# Reading a Nanobody Interface, One Swap at a Time

The target is a carrier domain-containing protein from an Anaerolineales bacterium. Carrier domains are small helical proteins that ferry chemical intermediates between enzymes on a flexible arm.

Target sequence: MTDISQLTDYLTNNLLKDKGAVALAPDDNLLLSGLLSSLDVVRLVSHLEGENGIKIKPGEITLKNFKTINAIVQFIERKAAITA

The binder is a nanobody, a single antibody domain that reaches its target mostly through three loops, CDR1, CDR2 and CDR3.

Starting binder sequence: QVQLVESGGGLVQAGGSLRLSCAASGRTSSLYIMGWFRQAPGKEREIVGAIYLEDDETYYADSVRGRVTISRDYAQNTVYLQMNSLKPEDTAVYYCAADEEDFIVFNYSINDLRYWGQGTQVTVSS

Modelled complex:
């Protein structure tokens, strides 16, 4: 299951690699800052589905669930609990 | 339906301060986020900052960090933007915007929030 450290590494080393040296804290805003594009969100969702063996519905891709690393980890934990 | 009304704009000298207000009315209990945006002449609209209504956590754009504060009046459903140490480059039309916890779909930008006010002019003279 994806945790804060794993997600932080994915974002900084994969999705945001071309945007320079980005230091992310778990409560940094990913969406309001413009840091993640809509395409980045698509790639992030695909990554999370693959890593966690879950299905993320379009209606679940919301500001509340995806605003920060903490929010995403909590969302994945809720999804994993339901699937288990 | 939610209606947003900004107030408090005007002319101010560089180095001065100004407080903008955004009063929300209607079905305000469904709102999740309220924020401030601005658009200077010839530029694209940009976020200034926002507040999450669930826990009052705030976000500020780098261009204004340290100079602005967002706060709320729960009794009047009003969000404030306190701006200090104003500079001529802060001159813009300032907009209040809000949205619910709803789904964010591909191809939307941060500027696609559902509810917007009419805007209030802030002019900073040197």
């Amino acid at each position: 299951m994806t945790d804060i450290s794993q997600l932080t590494d994915y974002l900084t080393n994969n999705l945001l690699k071309d945007k320079g040296a980005v230091a992310l804290a778990p409560d940094d805003n990913l969406l309001l800052s413009g840091l993640l594009s809509s395409l980045d969100v698509v790639r992030l969702v695909s990554h999370l589905e693959g890593e966690n063996g879950i299905k993320i519905k379009p209606g679940e891709i919301t500001l509340k669930n995806f605003k920060t690393i903490n929010a995403i980890v909590q969302f994945i934990e809720r999804k994993a609990a339901i699937t288990a | 339906q939610v209606q947003l009304v900004e107030s408090g704009g005007g002319l101010v000298q560089a180095g001065g301060s100004l407080r903008l207000s955004c009063a929300a009315s209607g079905r305000t209990s469904s709102l999740y986020i309220m924020g401030w945006f601005r658009q200077a002449p010839g530029k694209e609209r940009e976020i200034v900052g926002a507040i999450y209504l669930e826990d009052d956590e705030t976000y500020y754009a780098d261009s204004v960090r340290g100079r602005v504060t967002i706060s709320r009046d729960y009794a009047q459903n009003t969000v404030y933007l306190q701006m200090n140490s104003l500079k001529p480059e802060d001159t813009a039309v300032y907009y209040c915007a809000a949205d619910e916890e709803d789904f964010i779909v591909f191809n939307y930008s941060i500027n696609d929030l559902r509810y917007w006010g009419q805007g209030t002019q802030v002019t900073v003279s040197s």

The site poses a mixed chemical problem. Its greasy part comes from target residues Leu31, Leu32, Leu36 and Ile61 in loops, and Val41, Val42 and Leu63 in helices. Beside these sit two positively charged helix residues, Lys64 and Lys67, and polar loop residues such as Asn29, Ser33 and Thr62. A good binder must cover the grease, answer the charge and do both from one pose.

In the starting model, binder Tyr32 and Ile33 (CDR1), Tyr52 and Tyr59 (CDR2), and Glu101, Ile104, Phe106 and Ile110 (CDR3) share that work, with Ile47 from the framework. All structures here are computed, and so is every reported effect on binding; nothing was measured in an experiment.

Each candidate below is compared with the template, the best design so far. Before reading on from each description of the old contacts, try to guess the outcome.

## 1. Tyr32Trp/Phe103Glu

Binder Tyr32 lies in CDR1, against target Leu63 and Lys64, and hydrogen-bonds to Lys67. Phe103, in CDR3, only grazes Ile61 and Thr62. The first swap enlarges an aromatic ring and removes its hydroxyl; the second replaces an aromatic ring with a negative charge.

The Tyr32Trp/Phe103Glu variant binds the target worse, probably, and the template stays as it was. The model gives no reliable placement for either new side chain. Trp32 cannot offer tyrosine's hydroxyl and Glu103 is no longer greasy, so either could be at fault.

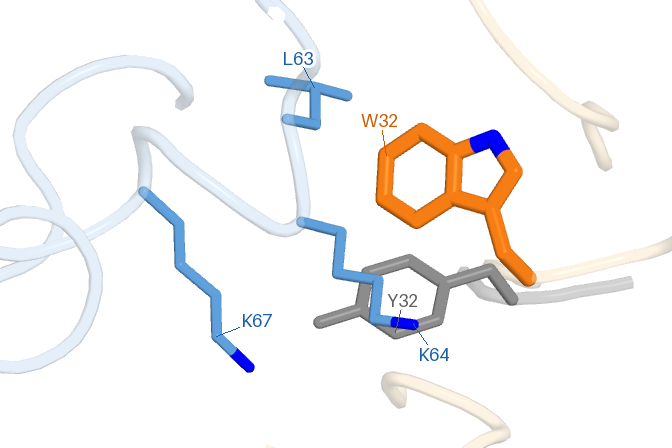
Tyr32Trp near target residues Leu63, Lys64 and Lys67, with the old side chain in gray, the new one in orange and the target in blue. The close-ups each come from a single predicted structure, whose polar contacts are dashed; the text counts only contacts that most of the models share.

## 2. Tyr59Arg

Tyr59 sits in CDR2 and rests on target Asn29, Leu32 and Ser33, a patch that is part polar and part greasy. Arginine is long and flexible and carries a positive charge.

Tyr59Arg appears to impair binding to the target, by prediction, so the template is unchanged. The contacts of Arg59 cannot be read with confidence. A plausible reason is the loss of a flat aromatic ring that suited both the leucine and its polar neighbors.

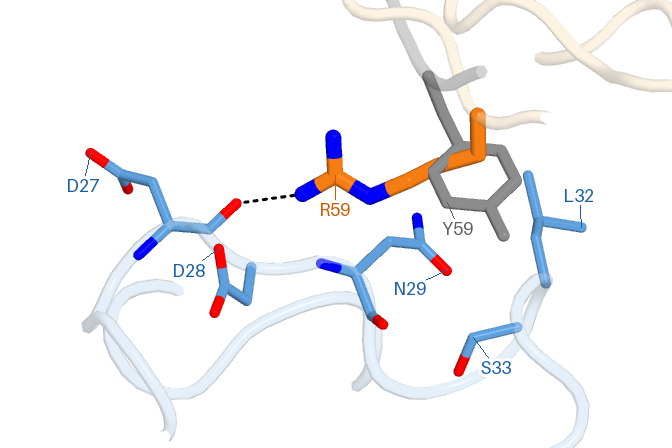
Tyr59Arg near target residues Asp27, Asp28, Asn29, Leu32 and Ser33.

## 3. Ile33Trp/Ala50Val

Ile33, in CDR1, is buried against target Leu32 and Leu63. Ala50, in CDR2, makes only slight contact with Leu32. Both swaps add greasy bulk, a great deal at position 33 and a little at position 50.

With Ile33Trp/Ala50Val, the binder is predicted to hold the target about as firmly as before. A tie does not displace the template. The whole pose shifts, and neither new side chain keeps a steady contact. Tyr32 loses its contacts with Leu63, Lys64 and Lys67, while Tyr52 now touches Lys64, and Asp55 and Glu57 form salt bridges with it. The new charge pairing may offset what was lost.

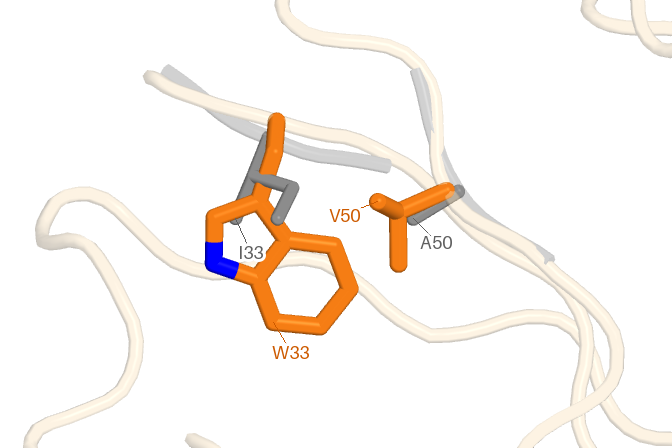
Ile33Trp and Ala50Val, with the old binder laid onto the new pose; no target residue is close enough to be drawn.

## 4. Tyr32Glu

Here Tyr32 changes alone. It touches target Leu63 and Lys64 and hydrogen-bonds to Lys67. Glutamate gives up the ring but brings a negative charge close to two lysines.

The Tyr32Glu variant binds the target worse, probably, and is not carried forward. The model does not place Glu32 confidently, so no salt bridge can be claimed. Opposite charge alone seems not to replace an aromatic ring that also covers a leucine.

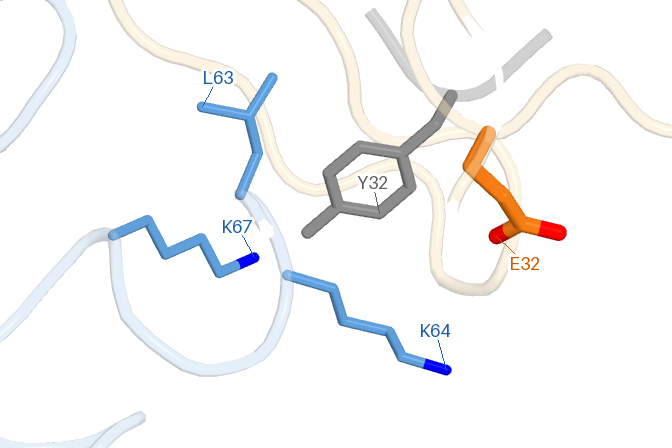
Tyr32Glu near target residues Leu63, Lys64 and Lys67.

## 5. Tyr32Asn/Ala50Gly

The same tyrosine, with its contacts to target Leu63, Lys64 and Lys67, becomes a short polar asparagine. Ala50, which just reaches Leu32, loses its methyl group.

Tyr32Asn/Ala50Gly appears to impair binding to the target, again by prediction, and the template stands. Neither replacement has a dependable position in the model. Both swaps remove nonpolar surface, which may be the cause, though the pair cannot be separated.

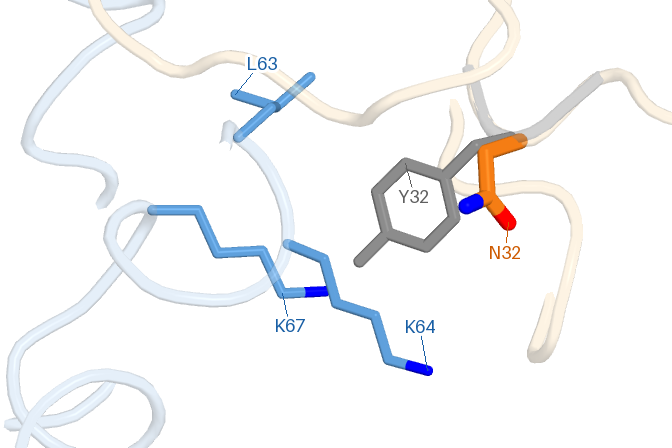
Tyr32Asn near target residues Leu63, Lys64 and Lys67, with the variant laid onto the earlier design's pose.

## 6. Tyr32Gln/Ala50Trp/Tyr59Ser

Three positions change together. Tyr32 contacts target Leu63, Lys64 and Lys67; Ala50 lightly meets Leu32; Tyr59 covers Asn29, Leu32 and Ser33. Two tyrosines become smaller polar residues, while the small alanine becomes a large tryptophan.

With Tyr32Gln/Ala50Trp/Tyr59Ser, the binder is predicted to hold the target less firmly, so the template remains. None of the three new side chains is placed with confidence. Losing two aromatic rings at once is a likely reason, but the crowding that Trp50 could bring is not ruled out.

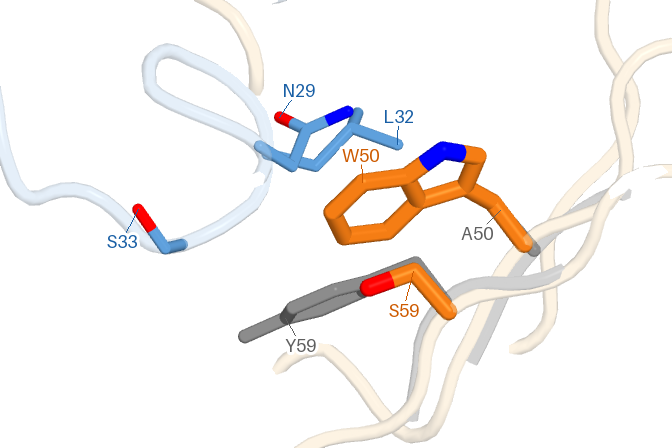
Tyr59Ser and Ala50Trp near target residues Asn29, Leu32 and Ser33, with the variant laid onto the earlier design's pose.

## 7. Ile33Leu/Glu101Arg

Ile33 sits on target Leu32 and Leu63. Glu101, in CDR3, lies along Lys64 and forms a salt bridge with it. Leucine keeps the size and greasiness of isoleucine but changes its shape; arginine reverses the charge of glutamate.

The Ile33Leu/Glu101Arg variant binds the target worse, probably, and the template is kept. The new contacts are too uncertain to describe. The charge reversal is the easier suspect, since arginine and lysine repel each other, but the leucine was not tested alone.

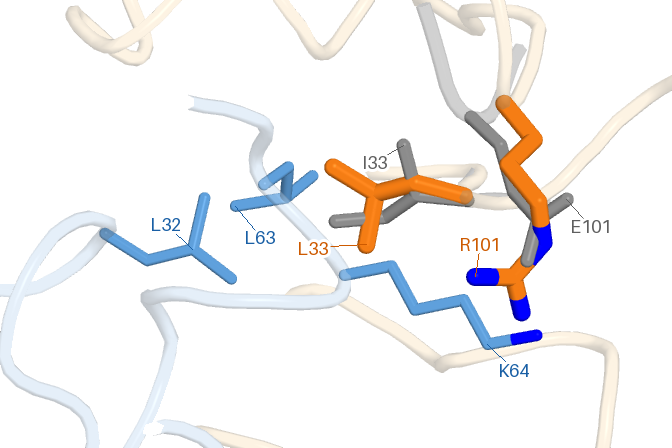
Ile33Leu and Glu101Arg near target residues Leu32, Leu63 and Lys64.

## 8. Tyr52Asn/Phe106Leu

Tyr52, in CDR2, touches target Leu32, Leu63 and Lys67 and hydrogen-bonds to Asn29. Phe106, in CDR3, packs against Val42. The first swap trades a ring for a small polar group; the second trades one for a smaller greasy side chain.

Tyr52Asn/Phe106Leu appears to impair binding to the target in the prediction, and the template does not change. Neither side chain settles into a trustworthy position. Both swaps reduce nonpolar surface, a reasonable but unproven explanation.

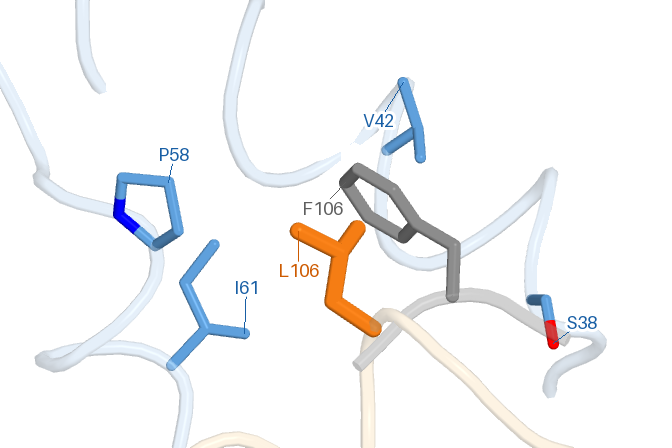
Phe106Leu near target residues Ser38, Val42, Pro58 and Ile61.

## 9. Tyr52Phe

The same tyrosine now changes alone, and by very little. Phenylalanine keeps the ring that meets target Leu32, Leu63 and Lys67, but lacks the hydroxyl needed for the hydrogen bond to Asn29.

With Tyr52Phe, the binder is predicted to hold the target more firmly, and this candidate becomes the new template. Phe52 keeps all three packing contacts and gives up only the hydrogen bond. In such greasy surroundings, a hydroxyl may cost more to bury than its bond returns.

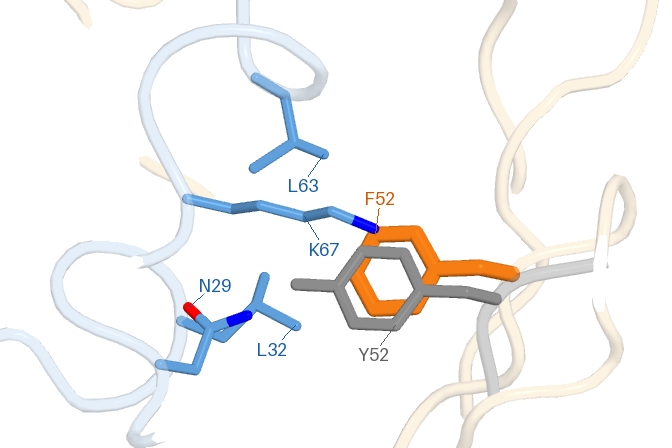
Tyr52Phe near target residues Asn29, Leu32, Leu63 and Lys67.

## 10. Ile104Arg/Phe106Val/Ile110Phe

Three CDR3 residues change on the Phe52 template. Ile104 rests on target Gly59, Phe106 on Val42 and Ile61, and Ile110 on Leu32. The swaps introduce a positive charge, a smaller greasy side chain and an aromatic ring.

The Ile104Arg/Phe106Val/Ile110Phe variant binds the target better, probably, and all three swaps enter the template. Phe110 now spans Leu31, Leu32 and Leu63. Val106 keeps Ile61, and Arg104 lightly touches Pro58, Gly59, Ile61 and Thr62. The Tyr108 side chain gains a hydrogen bond to the backbone of Leu36, while Phe103 loses contact with Leu63. The wider greasy cover from Phe110 may help, but the three swaps cannot be ranked.

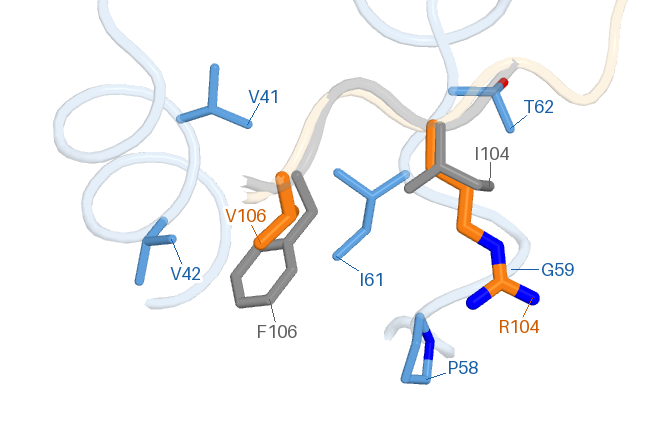
Ile104Arg and Phe106Val near target residues Val41, Val42, Pro58, Gly59, Ile61 and Thr62.

## 11. Phe103Tyr

In the new template, the backbone of Phe103 hydrogen-bonds with the backbone of target Leu63. The swap adds one hydroxyl to the ring.

Phe103Tyr appears to impair binding to the target badly, by prediction, so it is dropped. Tyr103 has no reliable placement. The known contact belongs to the backbone, which tyrosine also has, so the contacts do not explain the size of the drop. The extra polar group may simply be unwelcome here.

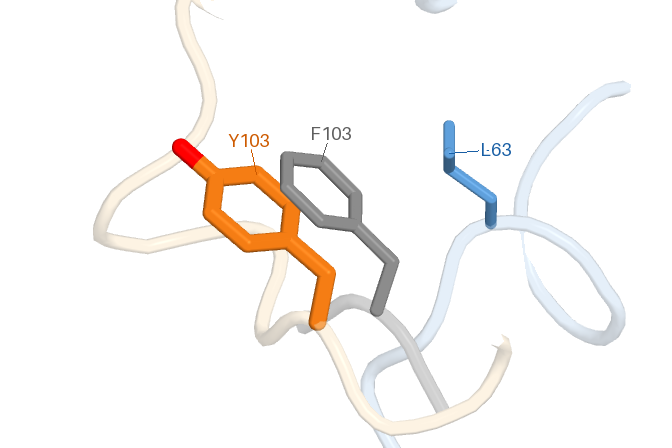
Phe103Tyr near target residue Leu63.

## 12. Glu57Ser/Glu101Asp

Glu57, in CDR2, has no steady contact with the target in this template. Glu101 lies along target Lys64 and holds it in a salt bridge. Serine removes a negative charge; aspartate keeps one on a shorter side chain.

With Glu57Ser/Glu101Asp, the binder is predicted to hold the target more firmly, and both swaps join the template. Asp101 keeps the packing and the salt bridge with Lys64, and Ser57 still touches nothing steadily. Tyr32 loses Leu63, and Tyr108 loses its hydrogen bond to the Leu36 backbone. The listed contacts therefore do not explain the gain, though they show that the shorter acid still reaches the lysine.

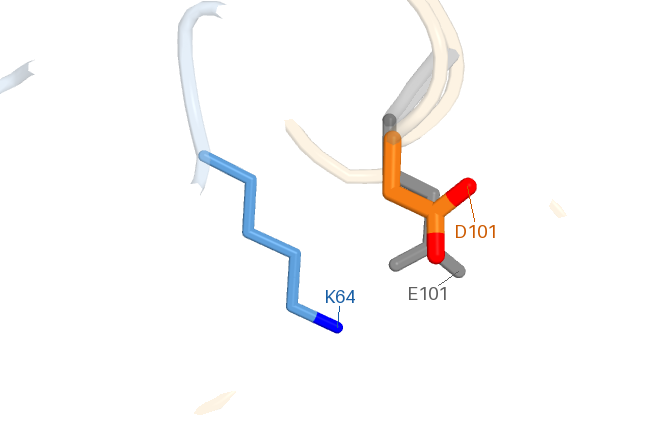
Glu101Asp near target residue Lys64.

## 13. Tyr59Ser/Phe103Tyr

Tyr59 still covers target Asn29, Leu32 and Ser33, and the Phe103 backbone still bonds with that of Leu63. One swap removes a ring; the other adds a hydroxyl to one.

The Tyr59Ser/Phe103Tyr variant binds the target far worse, probably, and the template stays. Neither new residue can be placed with confidence. Phe103Tyr was costly by itself on the previous template, so it may account for much of this loss. Serine's small size may add to it.

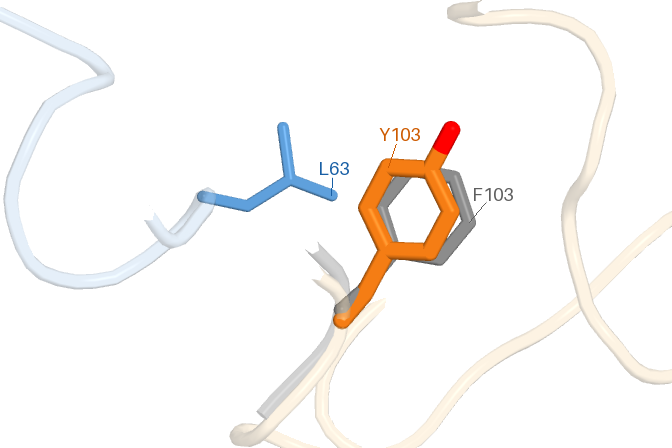
Phe103Tyr near target residue Leu63.

## 14. Asp101Gly

Asp101 packs against target Lys64 and forms a salt bridge with it. Glycine has no side chain, so it can do neither.

Asp101Gly appears to impair binding to the target severely, as predicted, and the template is unchanged. The backbone of Gly101 hydrogen-bonds with that of Lys64. Tyr32 gains Leu63 and Lys67 as packing partners, and Phe103 gains Leu63, while Tyr59 loses Asn29. Several new contacts thus fail to make up for what was probably the key loss, the negative charge facing Lys64.

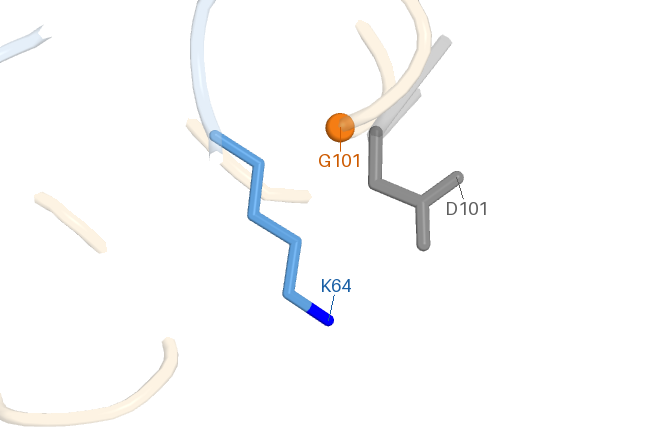
Asp101Gly near target residue Lys64.

## 15. Phe52Trp

Phe52 packs against target Leu32, Leu63 and Lys67. Tryptophan is also aromatic, but larger.

With Phe52Trp, the binder is predicted to hold the target much less firmly, and the template is retained. Trp52 touches Leu63, Lys64 and Lys67 but no longer Leu32. Around it, Ile33 loses Leu63, and Asp101 loses both its packing and its salt bridge with Lys64; Tyr108 gains Leu32. The larger ring probably takes up room that its neighbors need.

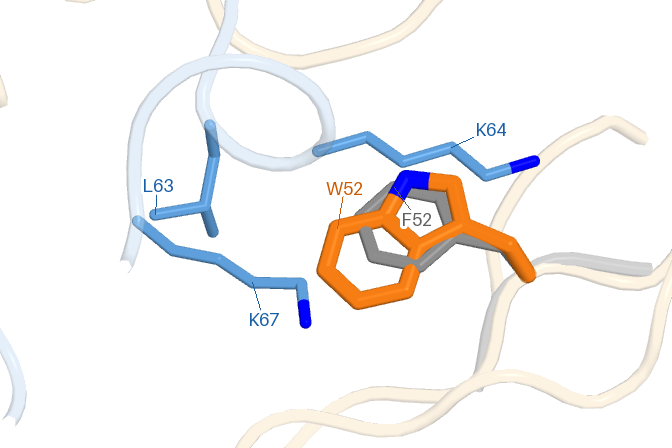
Phe52Trp near target residues Leu63, Lys64 and Lys67, with the old binder laid onto the new pose.

## 16. Phe52Glu/Phe103Ile/Phe110Ile

Three rings go at once. Phe52 meets target Leu32, Leu63 and Lys67; the Phe103 backbone bonds with that of Leu63; Phe110 spans Leu31, Leu32 and Leu63. Their replacements are one acid and two smaller greasy residues.

The Phe52Glu/Phe103Ile/Phe110Ile variant binds the target far worse, probably, so the template holds. Glu52 does gain a salt bridge with Lys67 and still touches Leu63. Asp102 also gains contacts with Thr62 and the backbone of Leu63. But Ile110 reaches only Leu32, Ile103 merely brushes Ile61 and Thr62, and Tyr32 and Asp101 lose their packing on Lys64, as Ile33 does on Leu63. The new polar contacts apparently do not repay the lost greasy cover.

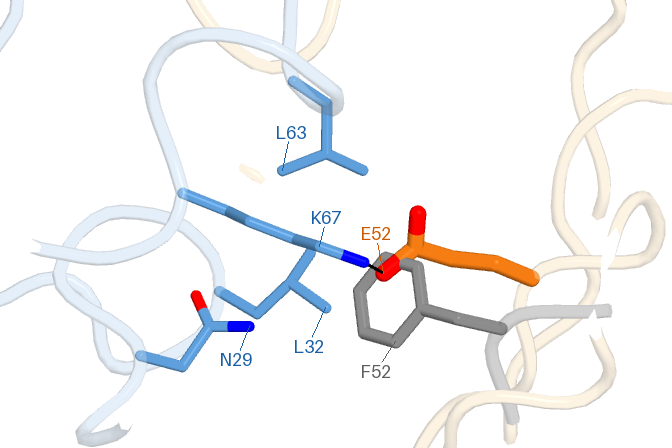
Phe52Glu near target residues Asn29, Leu32, Leu63 and Lys67.

## 17. Tyr59Glu/Tyr108His/Phe110Met

Tyr59 covers target Asn29, Leu32 and Ser33; Tyr108, in CDR3, rests on Ser38; Phe110 spans Leu31, Leu32 and Leu63. The swaps bring in an acid, a smaller polar ring and a flexible greasy chain.

Tyr59Glu/Tyr108His/Phe110Met appears to impair binding to the target strongly, by prediction, and the template is not replaced. The model places none of the three reliably. Loss of aromatic surface at all three positions is a fair guess, with no way to divide the blame.

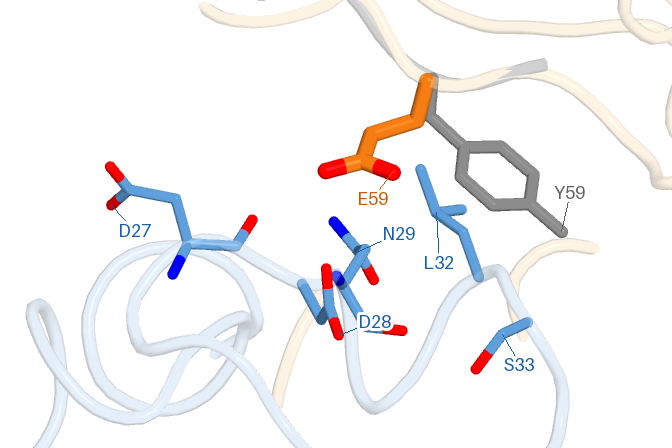
Tyr59Glu near target residues Asp27, Asp28, Asn29, Leu32 and Ser33, with the variant laid onto the earlier design's pose.

## The best design

The last template is the overall best, predicted to bind far better than the starting design. It carries Tyr52Phe, Glu57Ser, Glu101Asp, Ile104Arg, Phe106Val and Ile110Phe.

Final binder sequence: QVQLVESGGGLVQAGGSLRLSCAASGRTSSLYIMGWFRQAPGKEREIVGAIFLEDDSTYYADSVRGRVTISRDYAQNTVYLQMNSLKPEDTAVYYCAADEDDFRVVNYSFNDLRYWGQGTQVTVSS

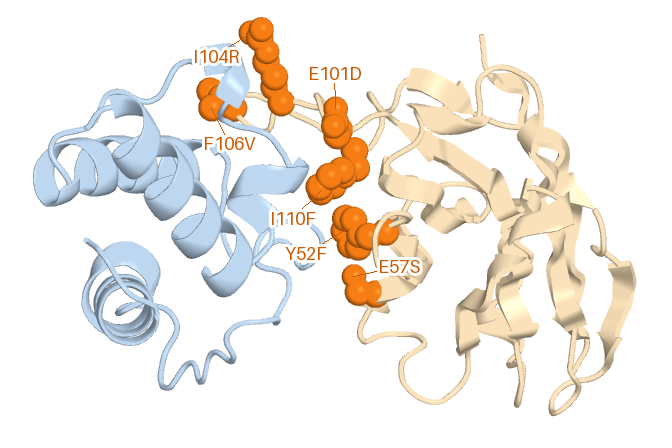
The whole final complex, with the target in pale blue, the binder in pale orange and the side chains that differ from the start as orange spheres.

## What this target wants from a binder

The predictions favor a greasy center with a well-placed negative charge beside it. At binder position 52, facing target Leu32, Leu63 and Lys67, phenylalanine is the clearest choice: it improved on tyrosine alone, and tryptophan alone proved too much. Asparagine and glutamate also fared badly there, though in company.

At position 101, the need is an acid that reaches Lys64. Glutamate and aspartate both do so, and glycine alone was very costly. Aspartate's edge over glutamate is unsettled, because it arrived with Glu57Ser.

Tyrosine is favored at positions 32 and 59. Glutamate at 32 and arginine at 59 each failed alone, and every other replacement tried there came in a losing candidate. Phenylalanine suits position 103, where even one added hydroxyl was predicted to be harmful.

Other lessons are softer. Phenylalanine at 110 covers Leu31, Leu32 and Leu63, and candidates with isoleucine or methionine in its place did worse, but always alongside other swaps. Valine at 106 and arginine at 104 are supported only as part of a winning trio. Isoleucine at 33 remains a sound default, since its replacements never produced a gain.

Avoid trading aromatic cover for polar or charged groups, even near the lysines, and avoid oversized rings where neighbors are already packed. Do not simply count contacts, either: some losing candidates gained several, and one winner lost a hydrogen bond.